# A minibinder against a Shewanella DUF2750 domain-containing protein

The target, a DUF2750 domain-containing protein from Shewanella or one domain of it: MSKSPKDASKMTPEARYDYFIEQAKEHKTLWTLQDNDGCVMLTTEEEDCIPMWPSEEAAKLWAVDDWKDCTTLSIPLVEWLERWVPGMQDDDLFVAVFPVQEDLGVVIEPYEVEQRLAPKQRH

The starting minibinder, 63 residues long: PSFLEIFREIKRQLLEIENLESGTYYFPVRLRDGTILRYRVNVRVVEKPSGRRNIYIKLIRLN

Computed backbone of the complex, before any changes:
């Protein structure tokens, strides 16, 4: 049995990334947050990111204070791979994987997440 | 302009502030047709042990 989202939120960024990949493959869905203006974006000095979570519960755990009124958005895995990955790459956006409170988690290019979710087959 | 463009413009202005601190900031954004969008920007700056900074920005459109 996999960990609950609350228990997983206490893991290291790298372990949360592994958990995120496992859950996205199992449930065929990724989650993010949005408000009336669009998707929530987070940043470092160098990277602009869209946060992604493995479940609605995980996203809601993060959605406190200034983000408490955001709504969850589920994204089918196929749509994420076919539309979000190319779109985010074109816009120079990174993925912040399973942020918790003040920890963005692994910040990584969408194409690299795609590689873990849907690796190319050998010919 | 798209929301991403507004986000990036506000980020650019924030990063020009010397010793940026957590707090509330107000930025007008002027559109090409002369319309002024007004944003309250809640900023939280978290410095990690590595020395890098995570910057959490919530844009709240006032008009």
């Amino acid at each position: 049995m996999s960990k609950s989202p609350k228990d997983a939120s206490k893991m290291t960024p790298e372990a949360r990334y592994d958990y995120f990949i496992e859950q996205a493959k199992e449930h065929k869905t990724l989650w993010t947050l949005q408000d009336n203006d669009g998707c929530v974006m987070l940043t470092t000095e160098e990277e602009d990111c869209i946060p992604m979570w493995p479940s609605e519960e995980a996203a809601k755990l993060w959605a406190v204070d200034d983000w408490k009124d955001c709504t969850t958005l589920s994204i089918p895995l196929v749509e994420w791979l076919e539309r979000w990955v190319p779109g985010m790459q074109d816009d120079d956006l990174f993925v912040a994987v399973f942020p918790v409170q003040e920890d963005l988690g692994v910040v990584i290019e969408p194409y690299e997440v795609e590689q873990r979710l849907a690796p190319k087959q050998r010919h | 302009p798209s929301f991403l463009e507004i986000f990036r413009e506000i980020k650019r202005q924030l990063l020009e502030i010397e010793n940026l601190e957590s707090g509330t900031y107000y930025f007008p954004v002027r559109l090409r047709d002369g319309t002024i969008l007004r944003y309250r920007v809640n900023v939280r700056v978290v410095e990690k042990p590595s020395g890098r900074r995570n910057i959490y920005i919530k844009l709240i459109r006032l008009n």

The site was acidic and mostly loops, centred on the target stretch from D35 to D48. The binder's first helix laid F3, L4 and F7 against target M41, while its R8 and K11 paired with target D48. Its third strand made a backbone hydrogen bond from I55 to target T43 and set Y56 among target L42, W62, W67 and L104.

All structures and binding effects here were computed, and none was measured in an experiment.

## The helix face and the third strand

The first candidate combined F to Y at position 7, R to K at position 8 and N to Y at position 54. The takeaway was that predicted binding deteriorated sharply. Binder F7 had rested on target M41 and T43, R8 had engaged target D48, D91 and D92, and N54 had touched target L104. The variant could not be placed reliably on the target, so the damage could not be traced to any one mutation.

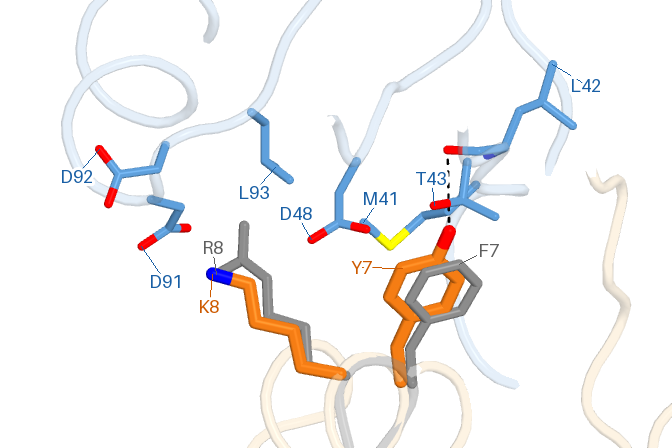
F to Y at position 7 and R to K at position 8 near target M41, T43 and D48, with old side chains gray, new ones orange and target residues blue. Throughout, dashed lines are the polar contacts of just the one model drawn; only those that persist from model to model count as bonds in the text.

N to A at position 54 with K to R at position 58 left a stronger predicted binder. Binder A54 still touched target L104. R58 kept the salt bridge to target D35 and the packing on W67, and added a salt bridge to D69, a hydrogen bond to the D66 backbone and contact with C70. Arginine's broad charged end plausibly suited this cluster, though neither mutation was tested alone. The pair was carried forward as the best design so far.

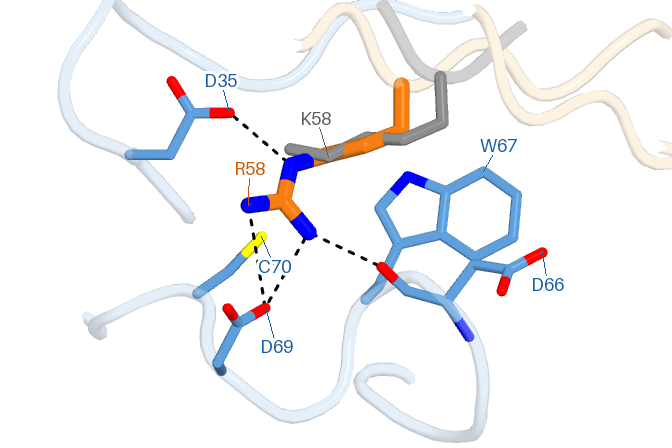
K to R at position 58, with target D35, D66, W67, D69 and C70.

According to the prediction, L to F at position 15 made the binder worse at holding the target. This helix leucine had touched target E45, and the ring also reached T43 and T44. However, binder F3 lost target G38 and binder L4 lost target L93, so the extra bulk may have shifted the helix.

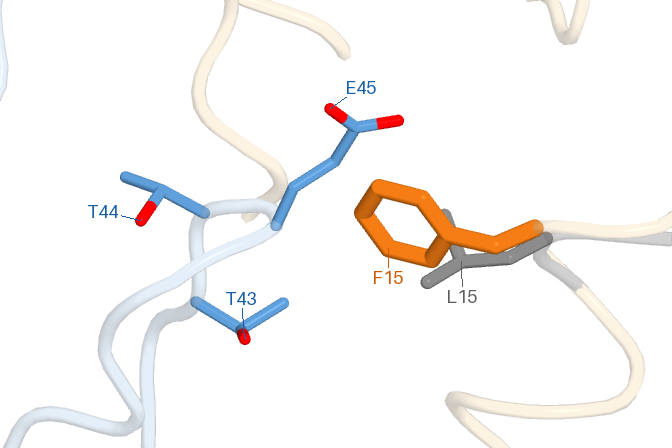
L to F at position 15, beside target T43, T44 and E45.

R to N at position 53, placed in the best design so far, shifted predicted binding unfavorably. From the third strand, the arginine had lain against target E45 and formed a salt bridge with it. The shorter, neutral asparagine only grazed that loop, and losing the charge pair was the likely cost.

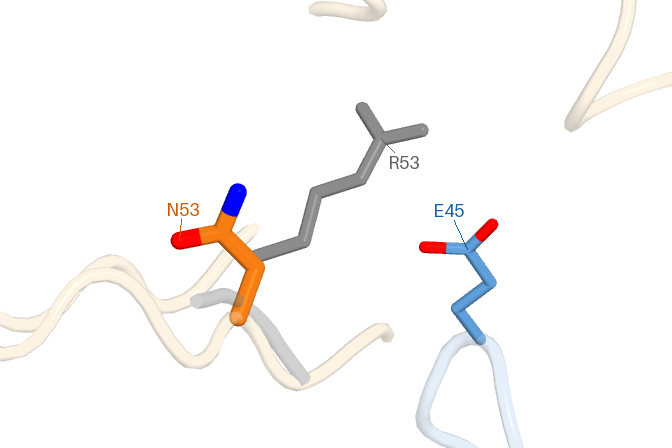
R to N at position 53, beside target E45.

## Around target M41 and D48

The next candidate carried F to A at position 7, N to T at position 42 and L to F at position 59, and was predicted to bind far less strongly than the best design so far. Binder F7 had covered target M41, L42 and D48, whereas alanine reached only M41. Binder T42 added target W67 to its contact with D66, and position 59 stayed at the fringe. Removing the ring seemed the likeliest cause, but was not isolated.

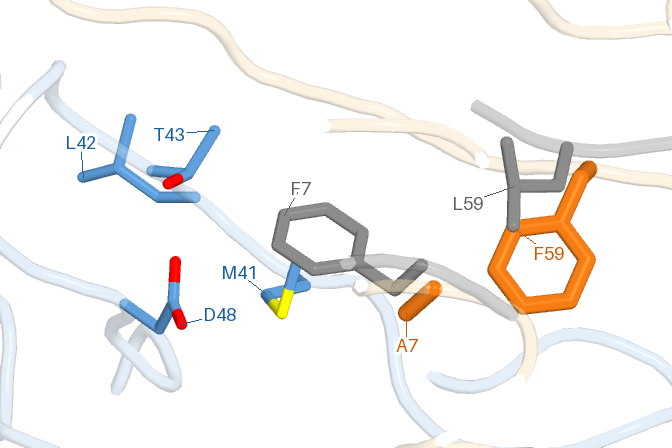
F to A at position 7 and L to F at position 59, with target M41, L42, T43 and D48.

Judged against the best design so far, F to H at position 7 conferred greatly diminished predicted binding. Histidine kept target M41 but lost L42 and D48. A smaller, more polar ring apparently covered this partly greasy patch poorly.

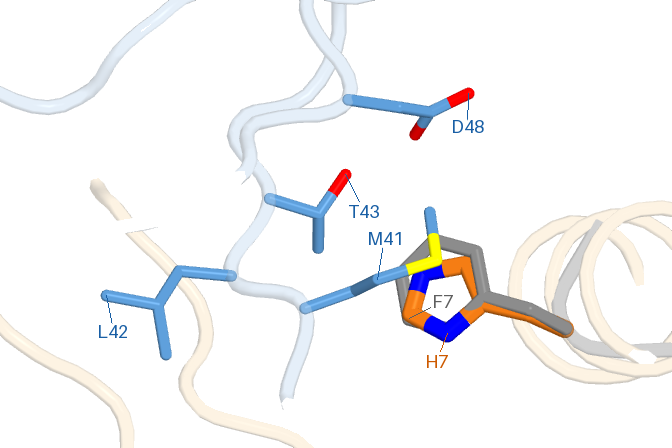
F to H at position 7, with target M41, L42, T43 and D48.

For F to W at position 7, the takeaway was that predicted binding improved. Tryptophan met the same target residues, M41, L42 and D48, so new partners did not explain the gain. Its larger ring may simply have covered them more fully. The mutation was kept.

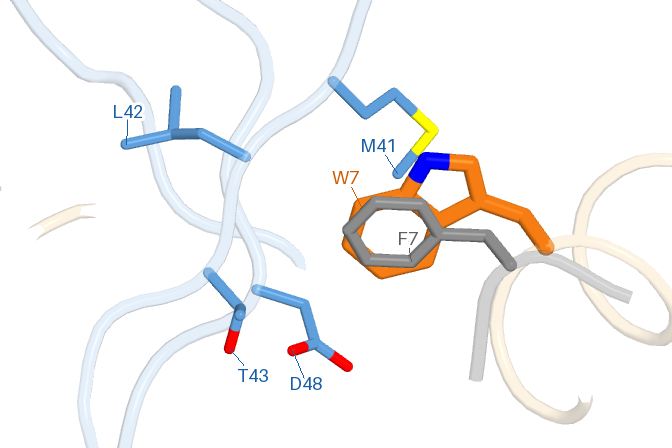
F to W at position 7, with target M41, L42, T43 and D48.

F to Y at position 3 with W to F at position 7 left a weaker predicted binder. Binder Y3 kept target D37 and traded G38 for M41, while F7 retained the tryptophan's partners. The backbone hydrogen bond between binder I57 and target M41 also disappeared. Given the preceding candidate, giving up tryptophan was the probable cause.

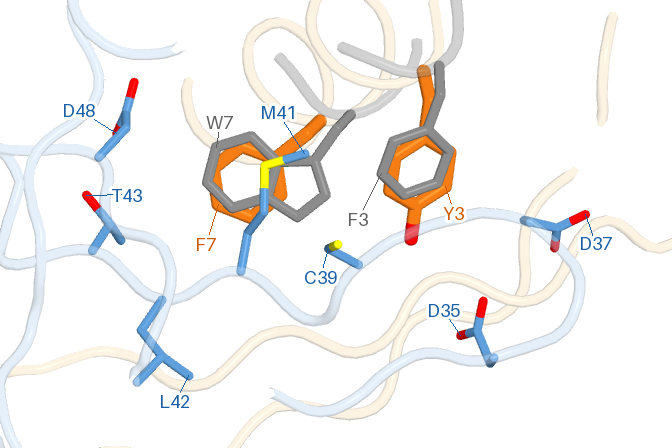
W to F at position 7 and F to Y at position 3, with target D37, M41, L42 and D48.

According to the prediction, W to Y at position 7, K to R at position 11 and S to N at position 22 together made the binder much worse at holding the target. Binder Y7 hydrogen-bonded to the backbone of target L42 and T43 but no longer packed against L42. Binder R11 kept the salt bridge to target D48, and loop position 22 had no lasting contact either way. Polar bonds may have been a poor exchange for packing, although the three effects could not be separated.

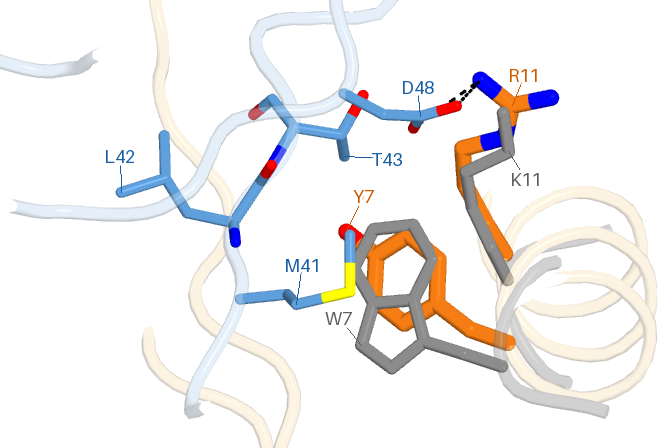
W to Y at position 7 and K to R at position 11, with target M41, L42, T43 and D48.

## The second and third strands

T to S at position 35, introduced into the best design so far, left predicted binding about where it was. Neither side chain made steady contact with the target from this second-strand position, and threonine was retained.

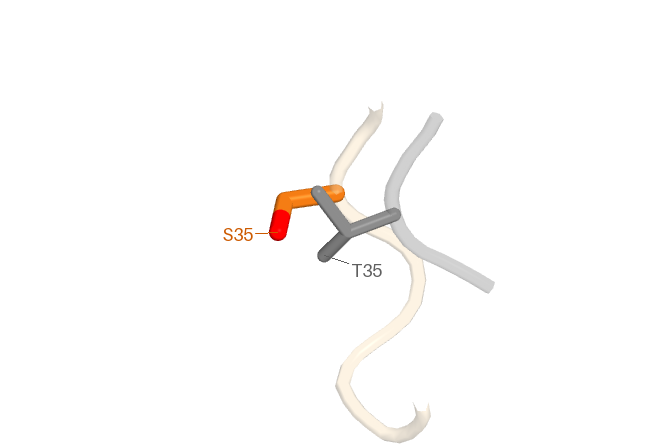
T to S at position 35, with no target residue near enough to draw.

The candidate with R to T at position 44 and I to K at position 57 was predicted to bind far less strongly. Binder R44 had lain against target W62 and W67 and hydrogen-bonded to Q101, while binder I57 had paired its backbone with target M41. No dependable pose emerged. Threonine may have been too short, or lysine may have unsettled the strand pairing.

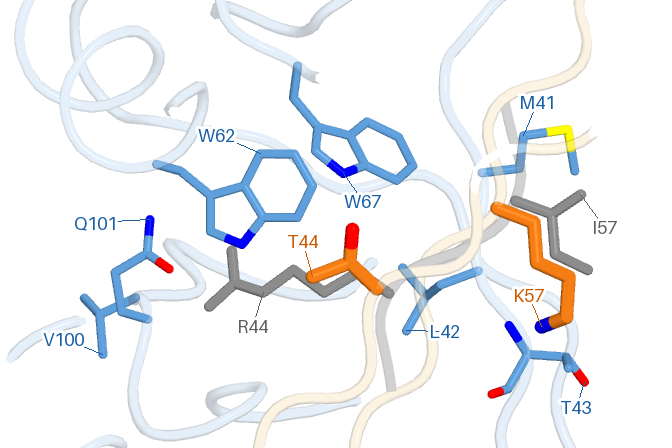
R to T at position 44 and I to K at position 57, laid onto the earlier design's pose, with target M41, W62, W67 and Q101.

Against the best design so far, F to L at position 3, R to F at position 44 and Y to D at position 56 conferred much poorer predicted binding, again without a reliable pose. Binder F3 had touched target D37 and G38, R44 had bonded to target Q101, and Y56 had nestled against target L42, W62 and W67. Aspartate would suit that hydrophobic cluster badly, and phenylalanine could not replace arginine's hydrogen bonds, but each mutation's share remained unknown.

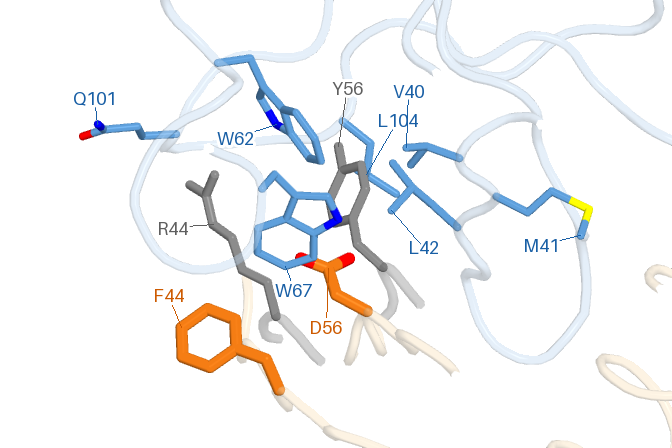
Y to D at position 56 and R to F at position 44, with target L42, W62, W67 and Q101.

For Y to F at position 56 with R to K at position 58, predicted binding held roughly steady. Binder F56 kept the tyrosine's partners and added target P99 and L104. Binder K58 kept the salt bridge to target D69 but lost the one to D35. Both changes may have been harmless, or they may have cancelled, and neither was kept.

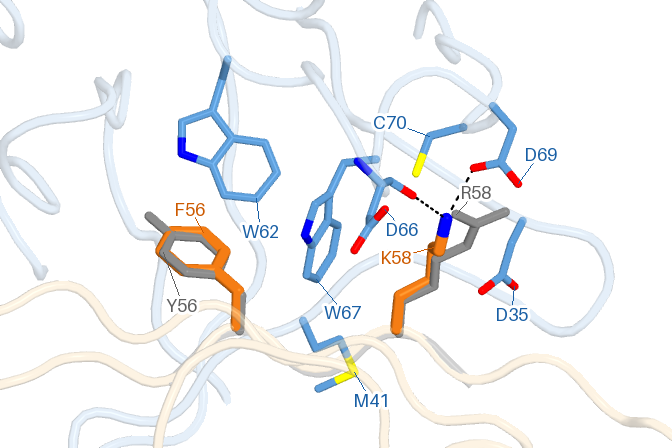
Y to F at position 56 and R to K at position 58, with target D35, W62, W67 and D69.

## The acidic rim and target T43

F to Y at position 3, F to V at position 27 and N to K at position 42 left a stronger predicted binder. Binder Y3 touched target M41 as well as D37 and G38. Binder position 42 exchanged contact with target W67 for a salt bridge to D66, and position 27, in the first strand, stayed out of the interface. The new charge pair and the added packing were both plausible contributors, and all three mutations were carried forward.

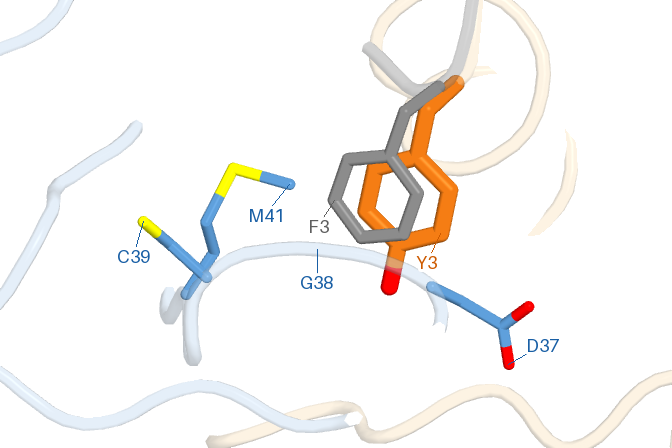
F to Y at position 3, with target D37, G38, C39 and M41.

According to the prediction, I to V at position 55 made the binder about as good at holding the target as before. Valine lost the side-chain contact with target T43 but kept the backbone hydrogen bond, which suggested that this packing mattered little. Isoleucine stayed.

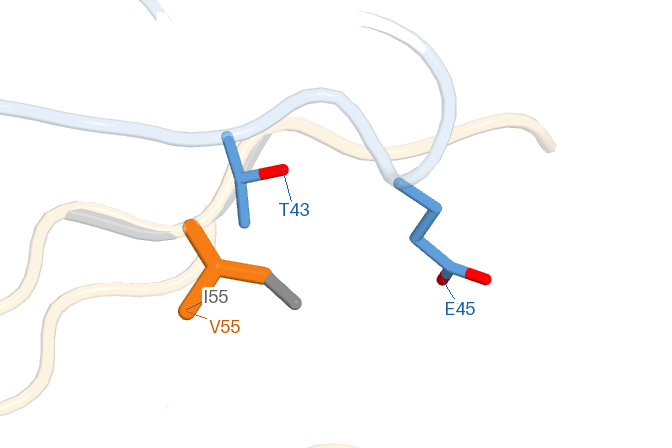
I to V at position 55, with target T43 and E45.

K to D at position 11, placed in the best design so far, shifted predicted binding unfavorably. Both side chains touched target T43, but where lysine had formed a salt bridge with target D48, aspartate put a like charge beside it. Attraction had probably become repulsion.

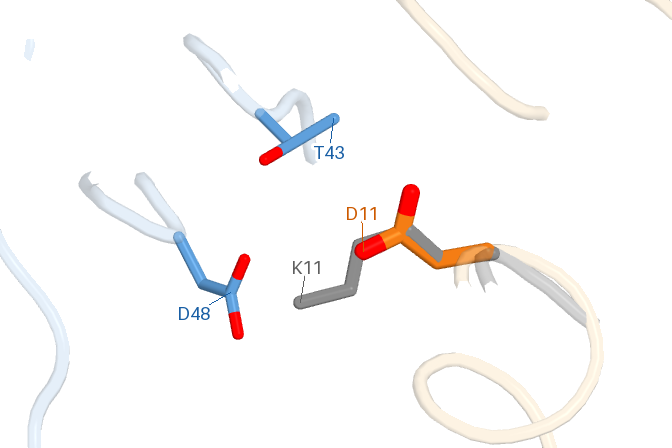
K to D at position 11, with target T43 and D48.

The candidate with R to E at position 44 was predicted to bind less strongly than the best design so far. Glutamate still touched target W67 but lost the hydrogen bonds to the side chain and backbone of target Q101. That loss, along with added negative charge facing an acidic surface, likely explained the decline.

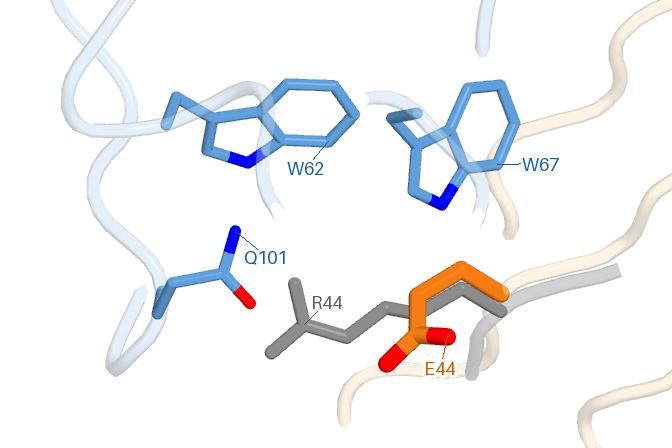
R to E at position 44, with target W62, W67 and Q101.

## The interface as a whole

The best design overall carried Y3, W7, V27, K42, A54 and R58. Its interface was modelled with confidence, and it was predicted to bind far better than the starting design.

Its sequence: PSYLEIWREIKRQLLEIENLESGTYYVPVRLRDGTILRYRVKVRVVEKPSGRRAIYIRLIRLN

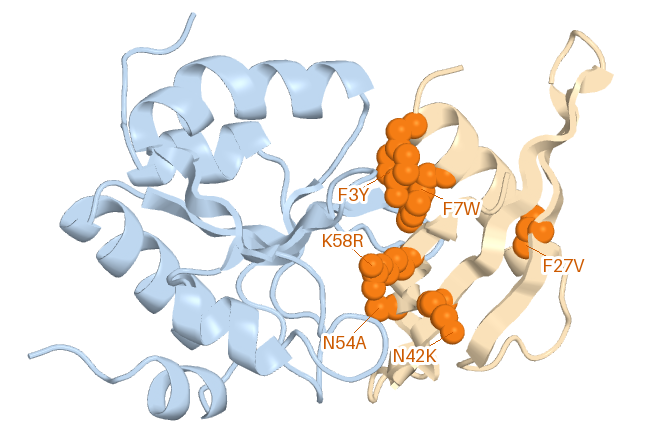
The whole final complex, with the target pale blue, the binder pale orange and side chains that differ from the start as orange spheres.

The predictions favored two aromatic anchors on the binder. Position 7 did best with tryptophan against target M41 and L42, next to binder Y3 and L4. Position 56 suited tyrosine, or possibly phenylalanine, against target L42, W62 and W67. Binder positions 55 and 57 tied the strand to the backbone of target T43 and M41.

Around these anchors, the favored design offered long, positive side chains: R8 and K11 for target D48, K42 for target D66, R44 for target W67 and Q101, R52 and R53 for target E46 and E45, and R58 for target D35 and D69. The predictions argued against acids at binder positions 11 and 44, a short neutral residue at 53, a bulky ring at 15, smaller or more polar residues at 7 and, less certainly, charges at 56 or 57.